The starting design is a 93-residue minibinder that sits against a helix of its target, a putative endolysin, mainly through its own fourth and fifth helices.

Target sequence: MKVNKLIVHCSATREGQHIDVDTIRSWHVDGRGWKDIGYHYIIYLDGTIHKGRQDNVPGAHCKKYNKSSLGICYIGGVESERGADGKWIAKDTRTPEQKTSLEHLLFTLKAMHPDAIVHGHRDFAAKACPSFDATEEYCYISEIKYEKNN

Starting binder sequence: GKKKKLTKKQKELLKEIIEAQIKAGGFLISAKQREKAKKGLKGVAAEAIRKVVEEYAKSLSKKERDIIFLDIAYYAMPRKEFLKVLLKVMKQQ

The predicted pose of the binder on its target:
């Protein structure tokens, strides 16, 4: 699989609520009938990085782009309480550990896929996911190129 | 740079980290290991780290060794030095 996009997601779960890979896998496999969890990487609140699908297998995380992207999901993405209107409020809930892990992972994946651009899910869908502007935040990773001088 | 000798303690720490990554079938450093790398490998040259990874992960592919190396390097060295090693790895892809 040729990777040209690194797409950042959130689980759309409450700030501080722990959700593990097995729970997300159950949502995707048991709840939606998919063959496996849709993401390639999941980042827990404590910053630990867990594997979903293998990098050479298309994900199920971004319509139209699953065959050419890796999906990276951090746990969180909404406030712990509903707003006055009863709706969940999108929020960048990344812990300091998650921010560090996400940057580290994106650098490593950029090194393995030099042409890849970092995106947020909301670049391609009408939703708040990943609850921050990942395209803008990680443009310095997307723009890394080595110069051909030979 | 040739002044960058690993202490015995630093070499044992690197072996521990690399073995854990191999056993996990992974390329990802745990939160516990990242704190150990940050504290225990301060000032260690990137070349010294790479050499130990090559020695103790030689059963893995070059791509897998590069991932392990970058995982350790990200936490063990300042941003400017990490970016230099990142670019070298990218050039060899």
């Amino acid at each position: 699989m040729k990777v040209n996009k690194l797409i950042v997601h959130c689980s759309a779960t409450r700030e501080g609520q722990h959700i593990d890979v097995d729970t997300i896998r159950s949502w995707h496999v048991d709840g939606r009938g998919w063959k496996d969890i849709g993401y390639h990487y999941i980042i827990y609140l404590d910053g630990t990085i867990h594997k979903g699908r293998q990098d050479n297998v298309p994900g199920a995380h971004c319509k139209k782009y699953n065959k050419s992207s890796l999906g990276i999901c951090y746990i969180g993405g909404v406030e712990s309480e509903r707003g006055a209107d009863g709706k969940w409020i999108a929020k960048d809930t990344r812990t300091p550990e998650q921010k560090t892990s996400l940057e580290h992972l994106l650098f490593t994946l950029k090194a393995m896929h030099p042409d890849a651009i970092v995106h947020g899910h909301r670049d391609f869908a009408a939703k708040a996911c990943p609850s921050f502007d990942a395209t803008e935040e990680y443009c310095y990773i997307s723009e890394i190129k080595y110069e051909k001088n030979n | 740079g040739k002044k960058k000798k690993l202490t015995k303690k630093q070499k044992e720490l690197l072996k521990e980290i690399i073995e854990a990554q191999i056993k996990a079938g992974g390329f990802l450093i745990s939160a516990k290991q990242r704190e150990k790398a940050k504290k225990g490998l301060k000032g260690v040259a990137a070349e010294a780290i790479r050499k130990v990874v090559e020695e103790y992960a030689k059963s893995l592919s070059k791509k897998e060794r590069d991932i392990i190396f970058l995982d350790i390097a990200y936490y063990a060295m300042p941003r400017k030095e990490f970016l230099k090693v990142l670019l070298k790895v990218m050039k060899q892809q």

The target helix presents Thr100, Glu103, His104, Phe107, Thr108, Ala111 and Met112. Binder helix 4 meets it with Lys63, Ile67, Asp71, Tyr74 and Tyr75, and helix 5 with Arg79, Phe82, Leu83, Leu86 and Met90. To one side, binder Leu28 and Arg34 reach a target strand at Ile49 and Gly47. All structures here are predicted, and every binding outcome is computed from them rather than measured. Each variant is made from, and compared with, the best design so far, called the working design.

## Variant 1: position 63

Problem: Does K63A do anything to predicted binding?

Solution: Not really, it is about neutral. Binder Lys63, in helix 4, rests against target Met112, which the shorter alanine only grazes. That packing appears to contribute little, and the working design keeps its lysine.

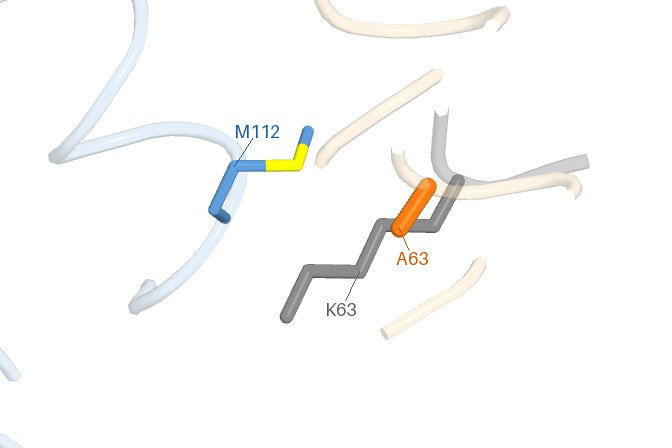
K63A beside target Met112, with the old side chain in gray, the new one in orange and target residues in blue. Dashes in these pictures mark polar contacts in a single prediction; the text goes by what most predictions agree on, which may be fewer bonds.

## Variant 2: position 70

Problem: Characterise the predicted effect of L70S on binding.

Solution: Strongly unfavourable, so the swap is dropped. Binder Leu70, in helix 4, only brushes target Thr108, Ala111 and Met112, yet with serine the binder has no reliable placement. Such light contacts do not explain the loss. The leucine may fill a nonpolar space that supports the surrounding interface, which a small polar residue cannot do.

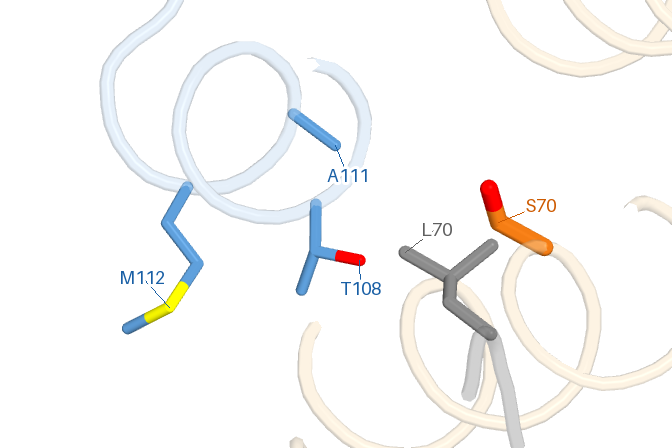
L70S with target Thr108, Ala111 and Met112.

## Variant 3: positions 34, 86 and 87

Problem: In predicted binding, is R34Q/L86F/L87A an improvement or a regression over the working design?

Solution: A large regression, and it is not kept. Binder Arg34, in helix 2, hydrogen-bonds to target Ser101 and the Gly47 backbone, whereas glutamine holds no lasting contact. In helix 5, Phe86 retains the leucine's contacts with target Phe107 and Ala111 and adds Lys110 and Ile144, while Ala87 loses a light touch on Ile144 and Lys145.

Contacts also shift elsewhere. Binder Phe27 and Lys63 form new ones with target Met112, and Leu28 with Leu105, but Ile67, Asp71 and Arg79 lose packing along the target helix. The missing hydrogen bonds or the bulkier ring could be responsible, and this variant cannot separate them.

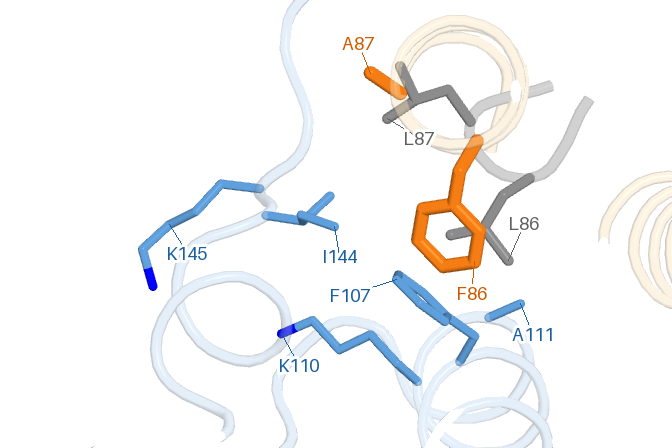
L86F/L87A with target Phe107, Lys110, Ala111, Ile144 and Lys145.

## Variant 4: position 28

Problem: How would L28E change the modelled interaction?

Solution: It likely would not change its strength. Binder Leu28, in a loop, packs against target Ile49, and glutamate leans on neighbouring Thr48 instead. Tolerance of a charge suggests that this hydrophobic contact is dispensable. The working design stays as it is.

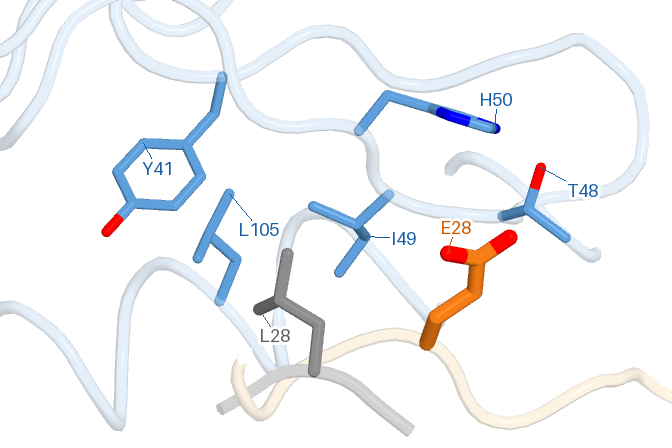
L28E near target Tyr41, Thr48, Ile49, His50 and Leu105.

## Variant 5: position 70

Problem: Does L70F make any difference to computed binding?

Solution: Yes, it weakens it greatly and is discarded. Binder Phe70 presses on target Thr108 more firmly than leucine does, but Ile67 loses its packing on Thr108, Tyr75 on Thr100 and Arg79 on Phe107. The ring probably crowds its neighbours out of position. Together with the serine result, this suggests a space suited to a medium-sized hydrophobic side chain.

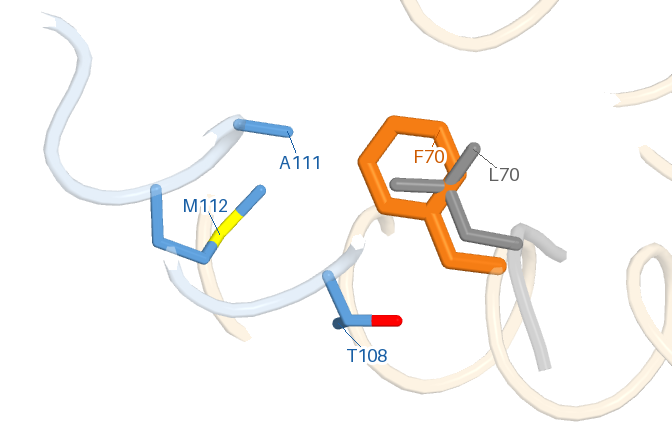
L70F with target Thr108, Ala111 and Met112.

## Variant 6: position 74

Problem: Characterise the effect of Y74L on modelled binding.

Solution: Very unfavourable, so tyrosine stays. Binder Tyr74, in helix 4, lies against target Glu103, His104 and Phe107 and hydrogen-bonds to Glu103. With leucine, no convincing complex emerges. Leucine is hydrophobic but lacks both the flat ring and the hydroxyl, and either loss could matter on this evidence.

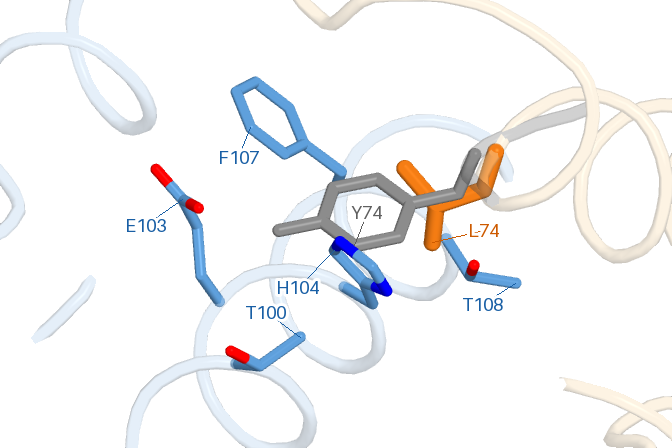
Y74L among target Thr100, Glu103, His104, Phe107 and Thr108.

## Variant 7: position 31

Problem: Is A31P predicted to be an improvement or a regression in binding?

Solution: An improvement, and it joins the working design. Binder Ala31, in helix 2, just reaches target Asp46. Proline keeps that touch and also skims Thr48 and Glu97. These faint contacts hardly account for the gain. Proline restricts the backbone, so it may steady the segment leading to binder Arg34.

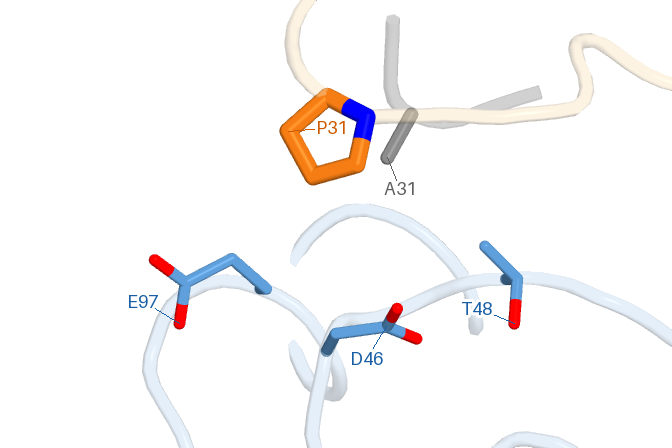
A31P near target Asp46, Thr48 and Glu97.

## Variant 8: positions 70, 75 and 91

Problem: How would L70Q/Y75Q/K91Y change the predicted interaction?

Solution: It would weaken it severely, and the swaps are dropped. In the working design, binder Leu70 now packs on target Thr108, Tyr75 covers Thr100 and His104 and hydrogen-bonds to the histidine, and Lys91 grazes Tyr146 and Glu147. The variant has no dependable pose. A polar residue at 70 echoes the serine result, but the loss of the Tyr75 ring or the change at 91 may also contribute.

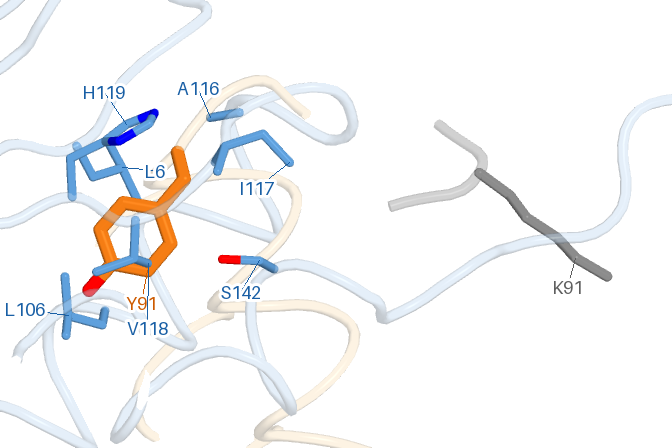
K91Y with the variant laid onto the earlier design's pose, showing target residues including Leu106, Ala116, Ile117, Val118 and Ser142.

## Variant 9: positions 19, 28 and 87

Problem: Does E19I/L28G/L87K do anything to predicted binding?

Solution: Yes, it strengthens it, and all three swaps are carried forward. Binder position 19, in helix 1, has no persistent target contact before or after. Neither does position 28, whose leucine has already left target Ile49 in the working design. At 87, leucine skims target Ile144, Lys145 and Tyr146, whereas lysine settles against Ile144.

Lysine's long hydrocarbon stem can pack while its charged tip stays in water, which may suit this edge of the site. The other swaps could act through the binder's fold, so none gets sole credit.

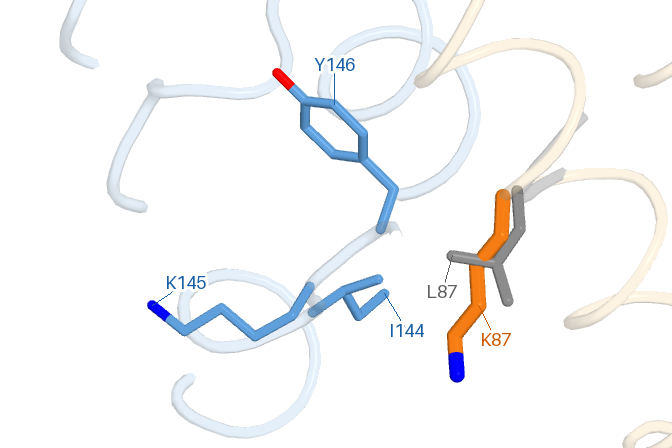
L87K beside target Ile144, Lys145 and Tyr146.

## Variant 10: position 90

Problem: Characterise the computed effect of M90F on binding.

Solution: Strongly unfavourable, and methionine is retained. Binder Met90, in helix 5, nestles among target Lys110, Ala111, Pro114, Ile144 and Tyr146. Phenylalanine keeps only Ala111 and Tyr146. Farther away, binder Leu70 and Arg79 lose their packing and Tyr75 loses its hydrogen bond to target His104. A flexible chain seems to follow this uneven surface better than a rigid ring.

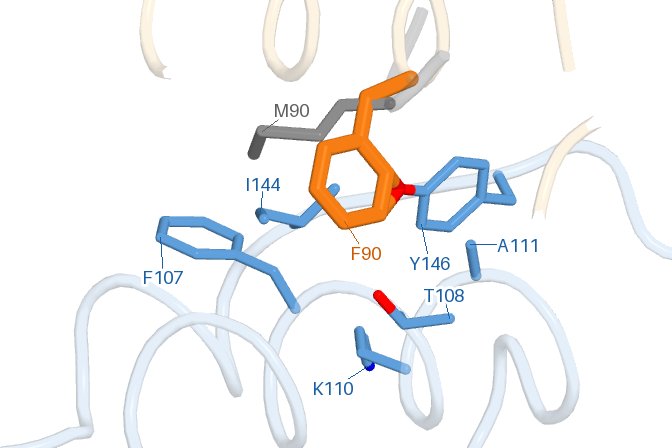
M90F with the old binder laid onto the new pose, showing target Phe107, Lys110, Ala111, Ile144 and Tyr146.

## Variant 11: positions 74, 75 and 91

Problem: In modelled binding, is Y74L/Y75W/K91L an improvement or a regression?

Solution: A major regression, so it is set aside. The swaps replace both binder tyrosines around target His104, along with Lys91, which here rests on target Tyr146. No trustworthy pose remains. Y74L has this effect alone, so the result says little about tryptophan at 75 or leucine at 91, except that they do not rescue it.

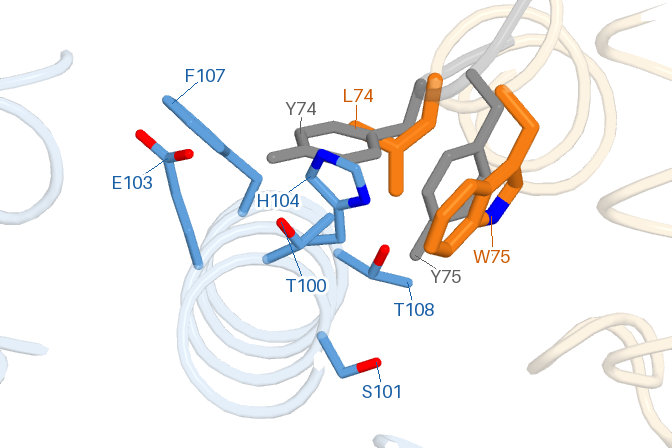
Y74L/Y75W with target Thr100, Glu103, His104 and Phe107.

## Variant 12: position 21

Problem: How would Q21G change the computed interaction?

Solution: It would strengthen it, and the working design takes the swap. Neither glutamine nor glycine at this position in binder helix 1 makes a stable contact with the target, so contacts do not explain the gain. An indirect effect on the binder's shape is possible.

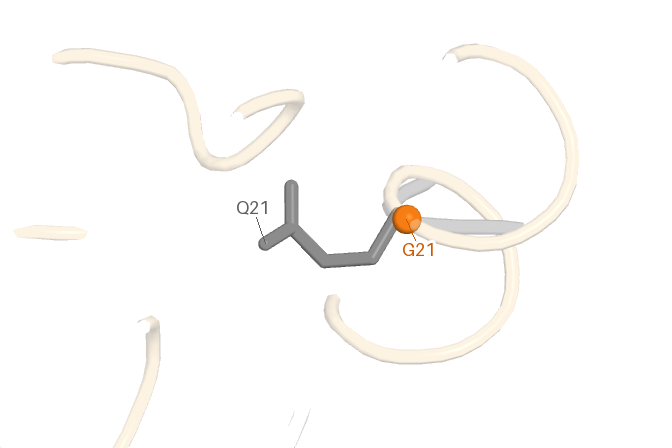
Q21G, with no target residue close enough to be drawn.

## Variant 13: position 74

Problem: Does Y74F affect predicted binding at all?

Solution: Not really, it performs about the same, and Tyr74 stays. Phenylalanine gives up the hydrogen bond to target Glu103 but preserves the packing against Glu103, His104 and Phe107. Set beside Y74L, this points to the aromatic ring as the important feature and the hydroxyl as optional.

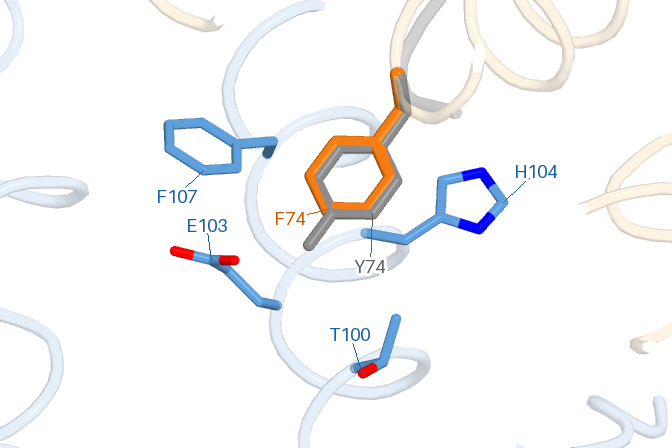
Y74F with target Thr100, Glu103, His104 and Phe107.

## Variant 14: positions 27, 71 and 75

Problem: Characterise the predicted effect of F27L/D71P/Y75L on binding.

Solution: Highly unfavourable, and none of it is kept. In the working design, binder loop residue Phe27 now lies against target Tyr41, Ile49, Leu105 and Thr108, while Asp71 and Tyr75 both hydrogen-bond to target His104. The variant cannot be placed with confidence. It removes two rings and the groups making those hydrogen bonds, and puts a proline inside helix 4, where it may bend the backbone. Any of these could be costly.

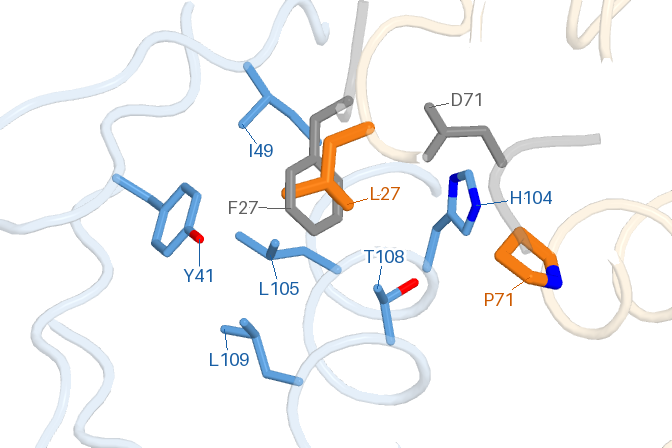
F27L/D71P near target Tyr41, Ile49, His104, Leu105 and Thr108.

## Variant 15: positions 70, 74 and 91

Problem: Is L70I/Y74A/K91L expected to improve on the working design's binding or fall behind it?

Solution: It is predicted to fall far behind and is dropped. Before the swaps, binder Leu70 meets target Thr108, Tyr74 spans Glu103, His104 and Phe107, and Lys91 rests on Glu147. Afterwards the binder's placement is uncertain. Losing the ring at 74 is a plausible cause given Y74L, although the other swaps are not tested separately.

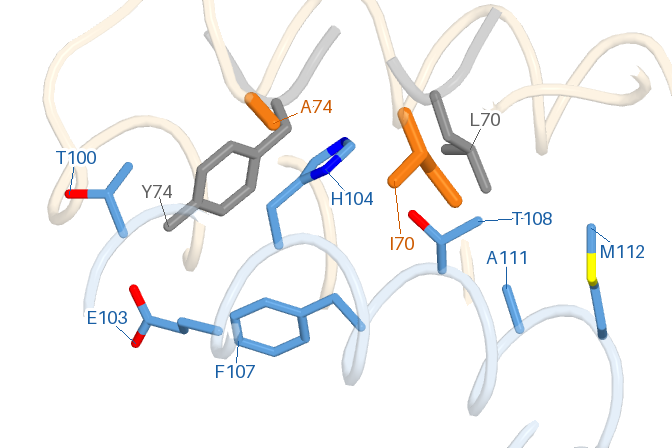
L70I/Y74A with target Glu103, His104, Phe107, Thr108, Ala111 and Met112.

## Variant 16: position 86

Problem: How would L86K change the modelled interaction?

Solution: It would weaken it sharply, so leucine remains. Binder Leu86 covers target Phe107 and Ala111, and lysine leaves the complex without a reliable pose. The likely cost is burying a charge against a nonpolar patch. The working design accommodates lysine next door at 87, presumably because that position is nearer the rim.

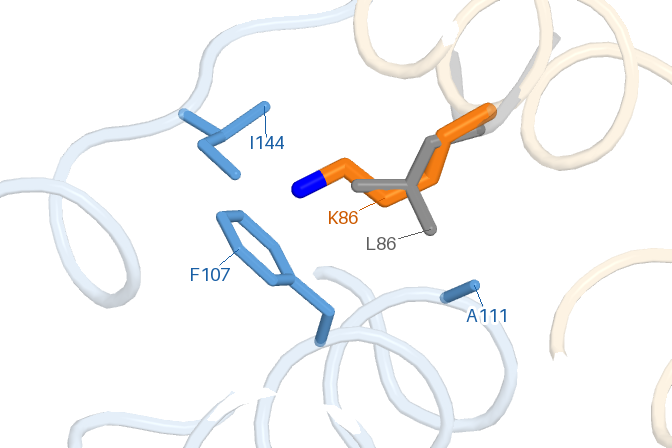
L86K with the variant laid onto the earlier design's pose, showing target Phe107, Ala111 and Ile144.

## Variant 17: positions 29, 71 and 87

Problem: Does I29L/D71N/K87R do anything to computed binding?

Solution: Yes, it weakens it, and the working design is unchanged. Binder loop position 29 loses a faint touch on target His104. Asn71 keeps the aspartate's hydrogen bond to His104 and adds packing, while Arg87 stays on target Ile144 and gains a hydrogen bond to the Lys145 backbone. Binder Pro31 loses the packing it has by now made on target Thr48.

These contacts give no clear explanation. Removing the negative charge beside His104 or disturbing the loop might outweigh the additions.

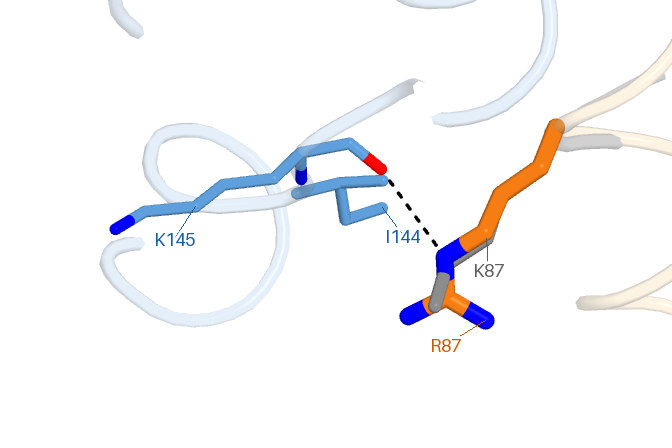
K87R beside target Ile144 and Lys145.

## Variant 18: position 82

Problem: Characterise the effect of F82Y on predicted binding.

Solution: Strongly unfavourable, so phenylalanine stays. Either ring at this helix 5 position packs against target Phe107. With tyrosine, binder Phe27 gains contact with target His104 and Pro31 with Asp46, but Leu70 loses its packing on Thr108 and Val89 on Ala111. The added hydroxyl may fit poorly in a tight nonpolar space, shifting the binder.

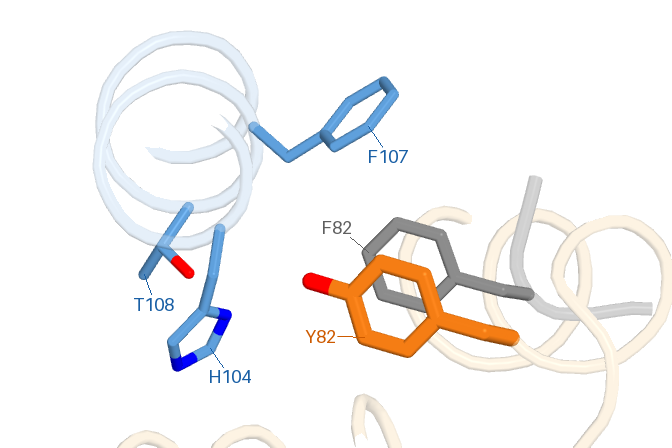
F82Y with target His104, Phe107 and Thr108.

## The final design

The best design overall is variant 12, which carries E19I/Q21G/L28G/A31P/L87K relative to the start. Its predicted binding is far better than that of the starting design, and its interface is modelled with confidence.

Final binder sequence: GKKKKLTKKQKELLKEIIIAGIKAGGFGISPKQREKAKKGLKGVAAEAIRKVVEEYAKSLSKKERDIIFLDIAYYAMPRKEFLKVLKKVMKQQ

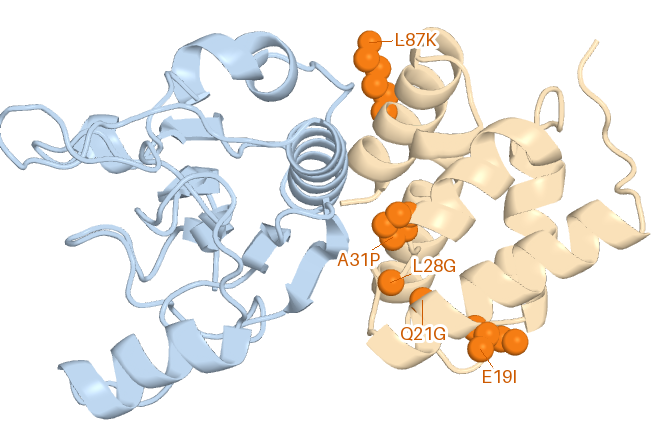
The whole final complex, with the target in pale blue, the binder in pale orange and side chains that differ from the start as orange spheres.

## What this target wants

The predictions favour a close hydrophobic fit along the target helix around Phe107, Thr108 and Ala111. On the binder, that means an aromatic ring at 74, either tyrosine or phenylalanine, with leucine at 70 and 86, phenylalanine at 82 and flexible methionine at 90. They disfavour a small polar residue or a bulky ring at 70, leucine at 74, an added hydroxyl at 82, a positive charge at 86 and a rigid ring at 90.

Around this core, binder Asp71 and Tyr75 hydrogen-bond to target His104, Arg79 forms a salt bridge with Glu103, Arg34 holds Gly47 and Ser101, and Phe27 covers the patch around Ile49 and Leu105. These are sensible to preserve, though no variant isolates their contributions.

The modelled gains come from the margins and beyond: proline at binder position 31, glycine at 21, and Ile19, Gly28 and Lys87 as a group. Positions 28 and 63 also tolerate change. Overall, the predictions favour keeping the central packing intact and varying its surroundings, since a new local contact often comes with losses elsewhere.